Our target is a MmcQ/YjbR family DNA-binding protein from a Flavobacteriales bacterium. The site is a helical surface where leucines, valines and a phenylalanine form a hydrophobic patch among charged and polar residues.

The target sequence is: MSDCNYKMLSSNEIGNVLYCKEYQEMIIGVGTFILKFKDEQPKIFLKALLGTKDEYDLKKNHLVEKVFLKTPVKNMMLALSWEELNLSIDLLQVAFLNLEVSEILAVKI

We start from this nanobody: QLQLVESGGGLVQAGGSMRLSCAASRNIAHNIVGWHRQAPGKQRELVAKIAARTTVYADSVKGRFTISRDNTKNTVYLQMNSLKVEDTAVYYCAAFDFLEDRYYWGQGTQVTVSS

A model of the two together, with the target as the first chain:
Amino acid sequence: MSDCNYKMLSSNEIGNVLYCKEYQEMIIGVGTFILKFKDEQPKIFLKALLGTKDEYDLKKNHLVEKVFLKTPVKNMMLALSWEELNLSIDLLQVAFLNLEVSEILAVKI
Amino acid sequence: QLQLVESGGGLVQAGGSMRLSCAASRNIAHNIVGWHRQAPGKQRELVAKIAARTTVYADSVKGRFTISRDNTKNTVYLQMNSLKVEDTAVYYCAAFDFLEDRYYWGQGTQVTVSS
Repeated sequence: MSDCNYKMLSSNEIGNVLYCKEYQEMIIGVGTFILKFKDEQPKIFLKALLGTKDEYDLKKNHLVEKVFLKTPVKNMMLALSWEELNLSIDLLQVAFLNLEVSEILAVKI
Repeated sequence: QLQLVESGGGLVQAGGSMRLSCAASRNIAHNIVGWHRQAPGKQRELVAKIAARTTVYADSVKGRFTISRDNTKNTVYLQMNSLKVEDTAVYYCAAFDFLEDRYYWGQGTQVTVSS
């Protein structure tokens, strides 16, 4: 029986991030899908988002309809608009900030 | 490599205001960026952090200090109002880079608040 008490770390126009400290599990809701990550996977995903943004910035073609990212499922990719990509990056950055603050406050009392 | 350079510190009377700047050598829009401070004989402590549009402040500075950034200038600011003698410290700019998975620190700028 999994008894995770999920807490919301962030929310914006594209979705939200929930976190369970007991299993170090992060649930990322983006648009119509949910990504469930453990351990270092959320950071790896954020790195992929940031790397994708850098790639498209370097091409100097910001008029593309969609950018494409790999997912942990090999035959599935995310197709994000430029705005959705940036909102997803923001969502995760804020989630990590709030996670850091929560851990600091919990340790320091 | 990311270099952070603080400026704007100095001497100010209690009740006064001061703005610190932190210039980054490259784009920091996707970094968690913040300010820490270290008073003589004390440990370095968090002052403020910013990620995207979200800010966090230490309780001791809430309502008096404001962190902001200008991503077009790769610069982070700390506006310090209603300064107290207790705010006297070396202030350090810090950034966490998710792509490199590491922290970067500036060399610090002295802020001295006299009564």

Every structure and binding effect we discuss is computed, and none is measured. Numbering runs sequentially along each chain, with no antibody scheme.

At the outset, the nanobody's I32, A51, V56 and F98 cover much of the patch, while its K49 and D101 form salt bridges with target E100 and K43. Each variant is made from, and compared with, the best design so far, our working design.

We begin with H30Y in CDR1 and L99K in CDR3, and the prediction is an improvement. Like the histidine, Y30 rests against target L50 and K53 and has a backbone hydrogen bond with Q93, but it adds a hydrogen bond to that lysine. K99 still touches target L50 and now forms a salt bridge with D54. Lysine plausibly suits this spot because it has a hydrocarbon stem and a charged tip. We cannot divide the credit, and both substitutions go forward.

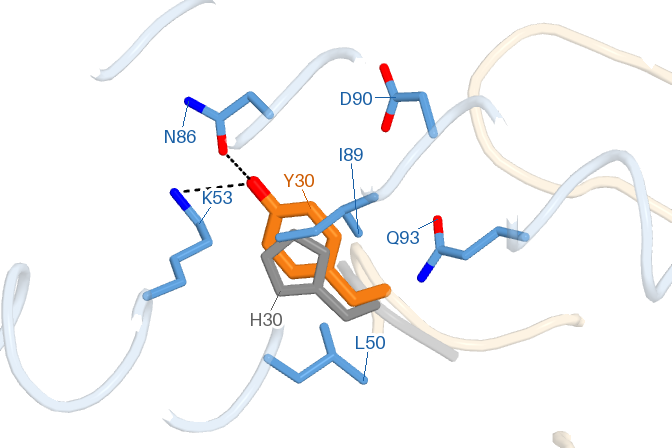
H30Y, with the old side chain gray, the new one orange, and target residues including L50, K53 and Q93 blue. The close-ups each come from a single predicted structure, whose polar contacts are dashed; the description keeps to bonds found in a majority of the models.

Swapping in K49M in CDR2 together with K99L is expected to give a much weaker binder. No reliable pose emerges, so we reason from the old contacts. The two lysines pair with target E100 and D54, and neither replacement has a charge to offer, which may explain the loss.

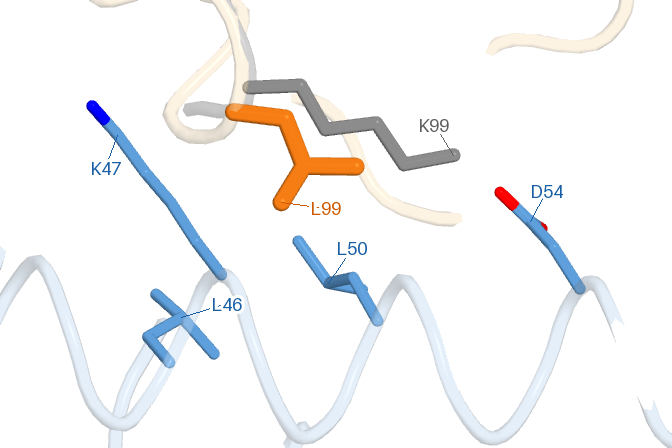
K99L, laid onto the earlier design's pose, with target L46, K47, L50 and D54.

Introducing Y30W sharply lowers predicted affinity and leaves the binding geometry uncertain. The tyrosine fits against target L50 and K53, and tryptophan's larger double ring may not find room there.

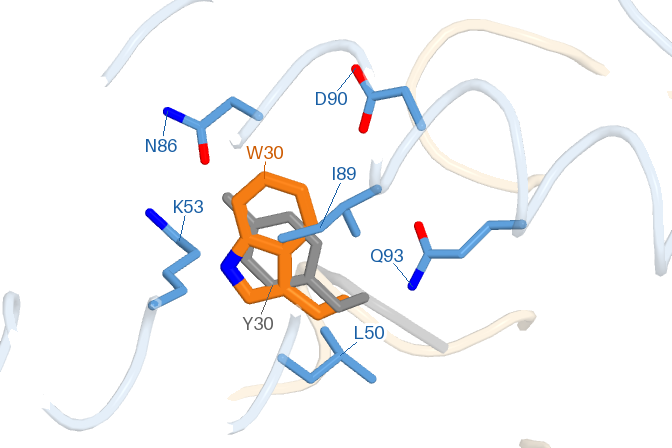
Y30W among target residues including L50, K53 and Q93.

Relative to the working design, R53K in CDR2 seems to favor the modelled complex. The arginine only grazes target E13, and the lysine keeps the positive charge without any lasting contact. The contacts do not explain this gain, but R53K joins the working design.

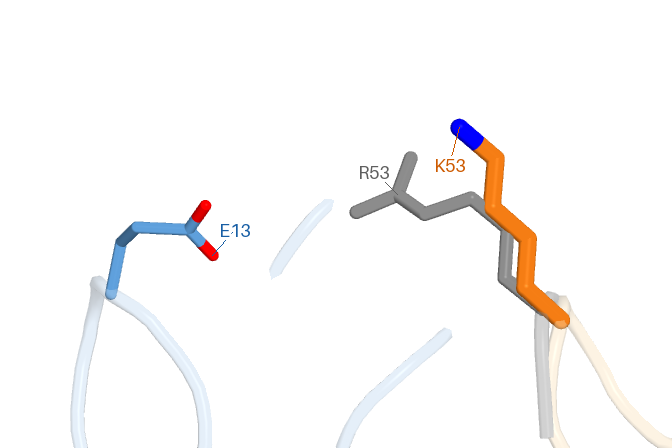
R53K with target E13.

For A52L, next door, the prediction is a large setback, with no dependable pose. The alanine's methyl group sits against target D90. Leucine probably crowds that spot, pressing a greasy branch against a carboxylate.

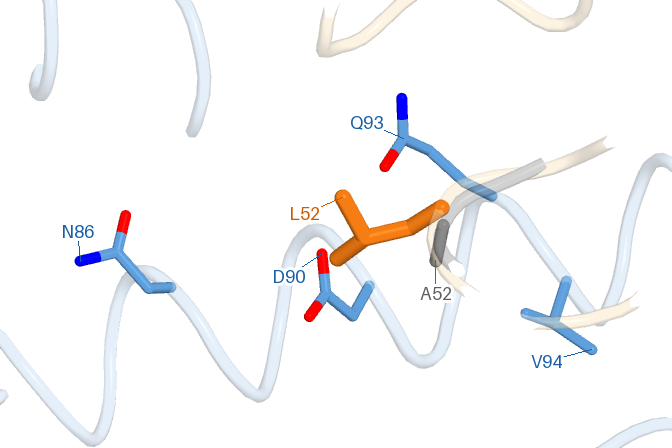
A52L, laid onto the earlier design's pose, with target N86, D90, Q93 and V94.

Putting in A29G in CDR1 and T54I in CDR2 should, by computation, leave a far weaker binder, and the complex cannot be placed reliably. In the working design, A29 just brushes target Q93, while T54 lies against target V94. Isoleucine trades a hydroxyl for extra bulk and glycine loosens the backbone, so either could contribute.

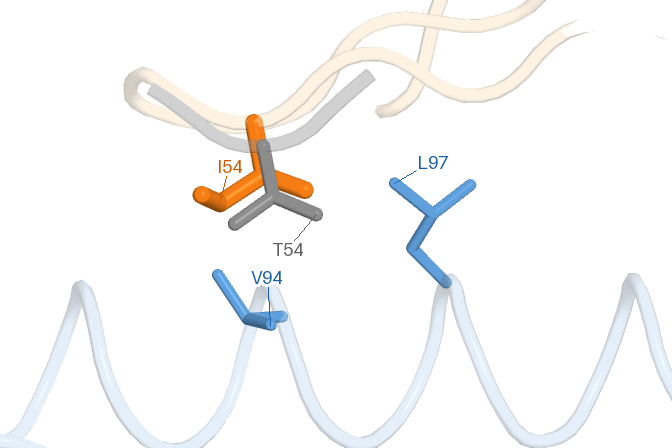
T54I with target V94 and L97.

Making I32V in CDR1 greatly reduces predicted affinity. The isoleucine nestles against target F96 and L97, at the heart of the patch. We have no trustworthy pose for the valine, but it is only one carbon smaller, which suggests that close filling matters here.

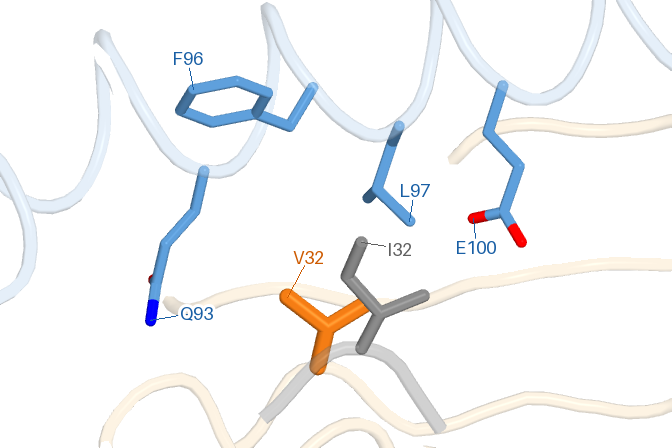
I32V with target Q93, F96, L97 and E100.

Against the working design, I32Y with A51Y in CDR2 appears to strongly disfavor binding in the model. Y32 still touches target F96 and L97 and hydrogen bonds to the backbone of Q93 and L97. Y51 replaces an alanine lying on target Q93 and L97, and meets D90, Q93 and V94, with a hydrogen bond to D90.

Nearby, binder Y30 gains a hydrogen bond to target N86 but loses its packing against Q93, and binder A52 comes away from target D90. Two large rings may disturb a close fit by more than the new hydrogen bonds repay.

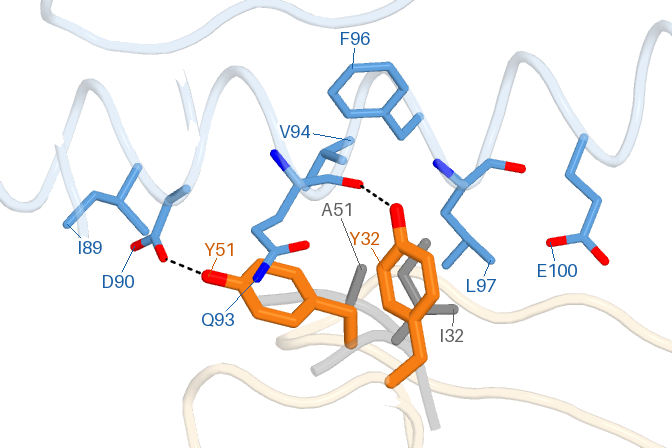
I32Y and A51Y with target residues including D90, Q93, F96 and L97.

The computed verdict on K99S is a large setback. Serine makes a backbone hydrogen bond with target K47 but gives up both the packing against L50 and the salt bridge with D54. Since this substitution comes alone, we can infer that lysine's reach, its charge or both matter.

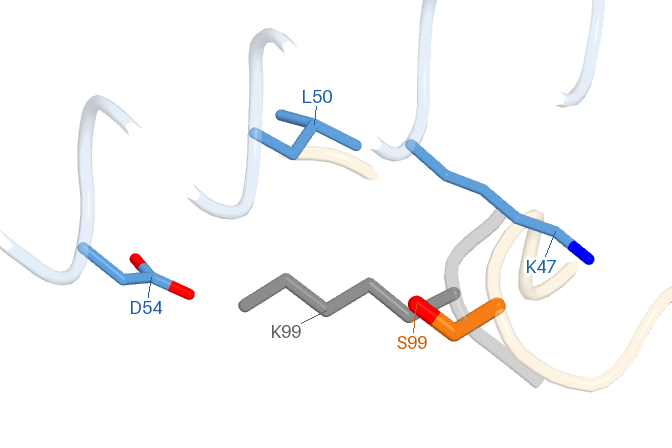
K99S with target K47, L50 and D54.

Swapping F96M and Y103D into CDR3 is predicted to leave a much weaker binder. The nanobody's own F96 hardly meets target K43, and methionine finds no steady partner. Y103 hydrogen bonds to target E100, whereas aspartate loses that bond and could be repelled by the glutamate. Binder D101 also loses its salt bridge with target K43, and binder F98 its contact with target Q93, so the disturbance seems to spread along the loop.

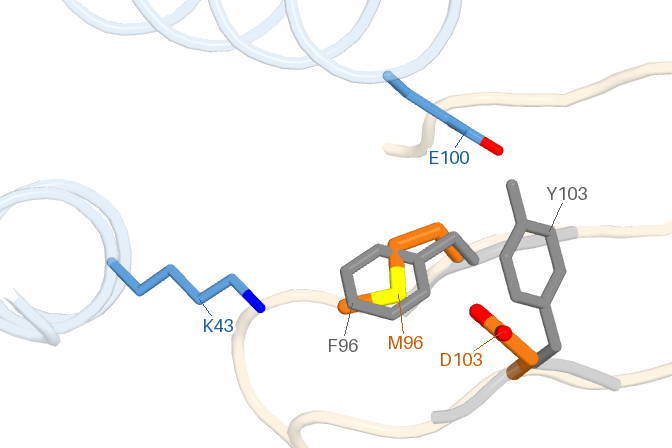
Y103D and F96M with target K43 and E100.

Introducing A29G and N31M into CDR1 raises predicted affinity. Both old residues only skim target Q93, and neither new one holds a contact. Binder Y30 even loses its hydrogen bond to target K53 and its packing against K53 and I89, so the contacts offer no explanation. We keep both substitutions. Glycine is acceptable in this pairing, which makes T54I the likelier culprit earlier, without proving it.

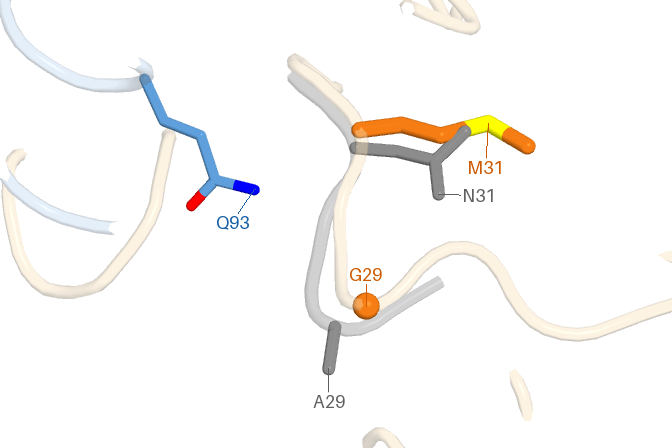
N31M and A29G with target Q93.

Compared with this new working design, Y30N with F96L seems to strongly disfavor the predicted complex. N30 retains the contact with target L50 and the backbone hydrogen bond with Q93, while L96 loses a faint touch on target K43. The pose shifts, however, separating binder T54 from target L97 and binder F98 from target Q93. One or both aromatic rings may help to seat the nanobody.

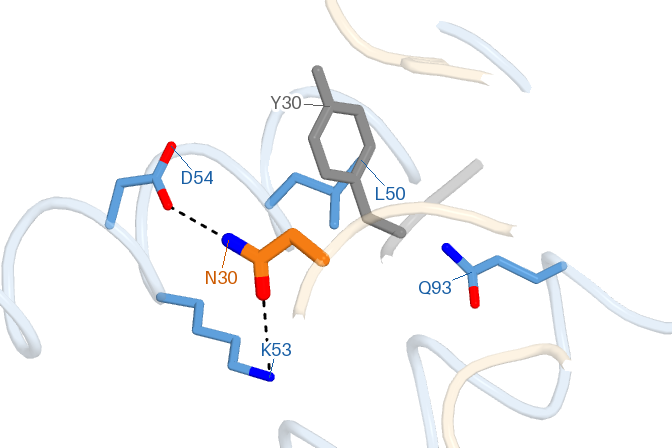
Y30N with target L50, K53, D54 and Q93.

For K99Y, the forecast is a major setback. Here the lysine has a backbone hydrogen bond with target K47, lies along L50 and pairs with D54. Tyrosine makes only glancing contact with target K47, L50 and G51. Size alone apparently cannot replace a flexible, positively charged chain.

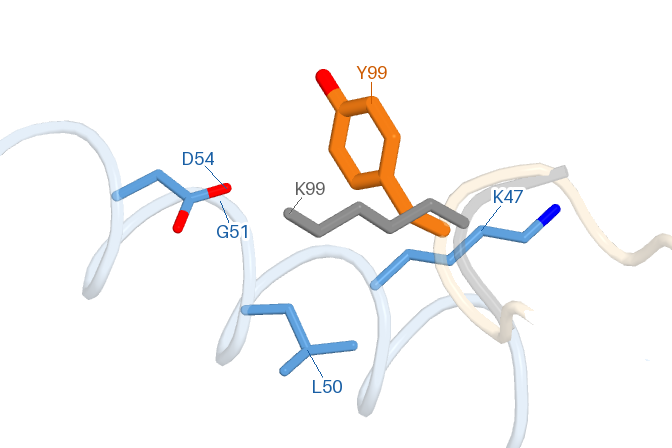
K99Y with target K47, L50, G51 and D54.

With I50M in CDR2 and K99N swapped in, we expect a far weaker binder, and no convincing pose appears. I50 scarcely reaches target L97, though it might support its own loop. Asparagine is short and neutral, so a lost salt bridge with target D54 is a plausible cause, but this pair cannot establish it.

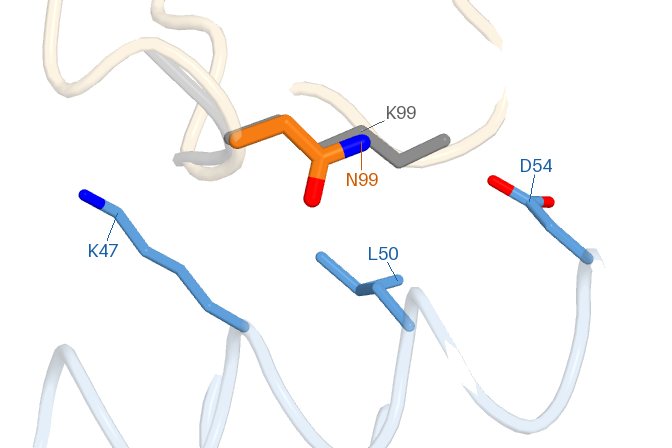
K99N with target K47, L50 and D54.

Bringing in F98A with K99Y cuts predicted affinity steeply and leaves the pose unresolved. Binder F98 lies against target L46, Q93 and F96, a surface that alanine could hardly cover. Yet K99Y is already very damaging alone, so we cannot say what losing the ring costs.

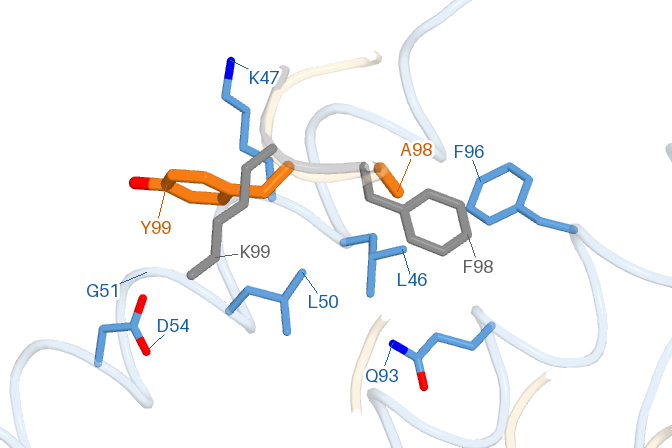
K99Y and F98A with target residues including L46, L50, D54 and F96.

Relative to the working design, Y30N with F98W looks strongly unfavorable for the modelled complex, again without a reliable pose. Asparagine removes the ring beside target L50, and tryptophan may overfill the space by target L46 and F96. Neither is tested alone, so the blame stays open.

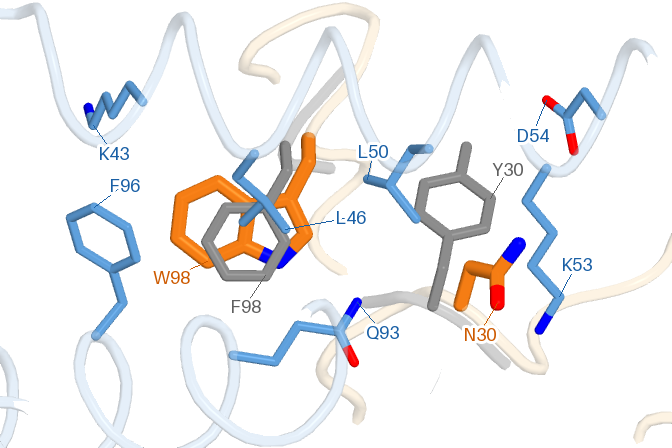
F98W and Y30N with target residues including L46, L50, Q93 and F96.

The best design overall therefore carries A29G, H30Y, N31M, R53K and L99K. It is predicted to be far better than the start, with moderate confidence in its modelled interface.

Its sequence is: QLQLVESGGGLVQAGGSMRLSCAASRNIGYMIVGWHRQAPGKQRELVAKIAAKTTVYADSVKGRFTISRDNTKNTVYLQMNSLKVEDTAVYYCAAFDFKEDRYYWGQGTQVTVSS

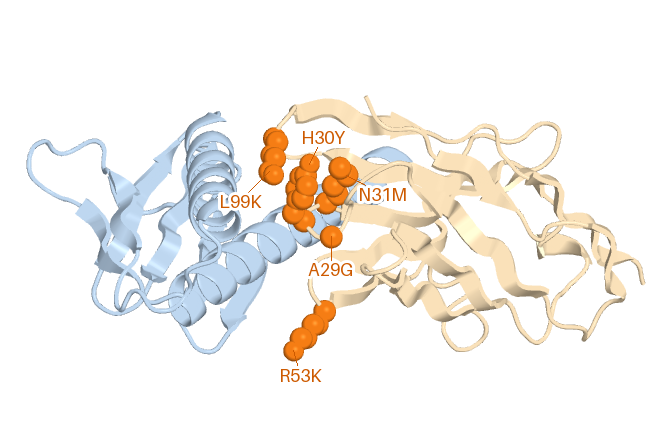
The whole final complex, with the target pale blue, the binder pale orange, and side chains that differ from the start as orange spheres.

So what does this target want? The predictions favor a closely fitted hydrophobic center, with binder I32 on target F96 and L97, and binder F98 on target L46 and F96. Compact binder residues, A51, A52, T54 and V56, follow the target helix from D90 to V101, and binder Y30 covers target L50.

Around that center, they favor complementary polar partners. The best supported is lysine at binder position 99, reaching across target L50 to D54. The model also pairs binder K49 and Y103 with target E100, binder D101 with target K43, and the nanobody's framework E45 with target K108.

The predictions argue against trimming binder I32, enlarging Y30 or A52, or giving up the charge at position 99. They favor side chains that match the available space, and extra hydrogen bonds are no guarantee of a better design when they come with extra bulk.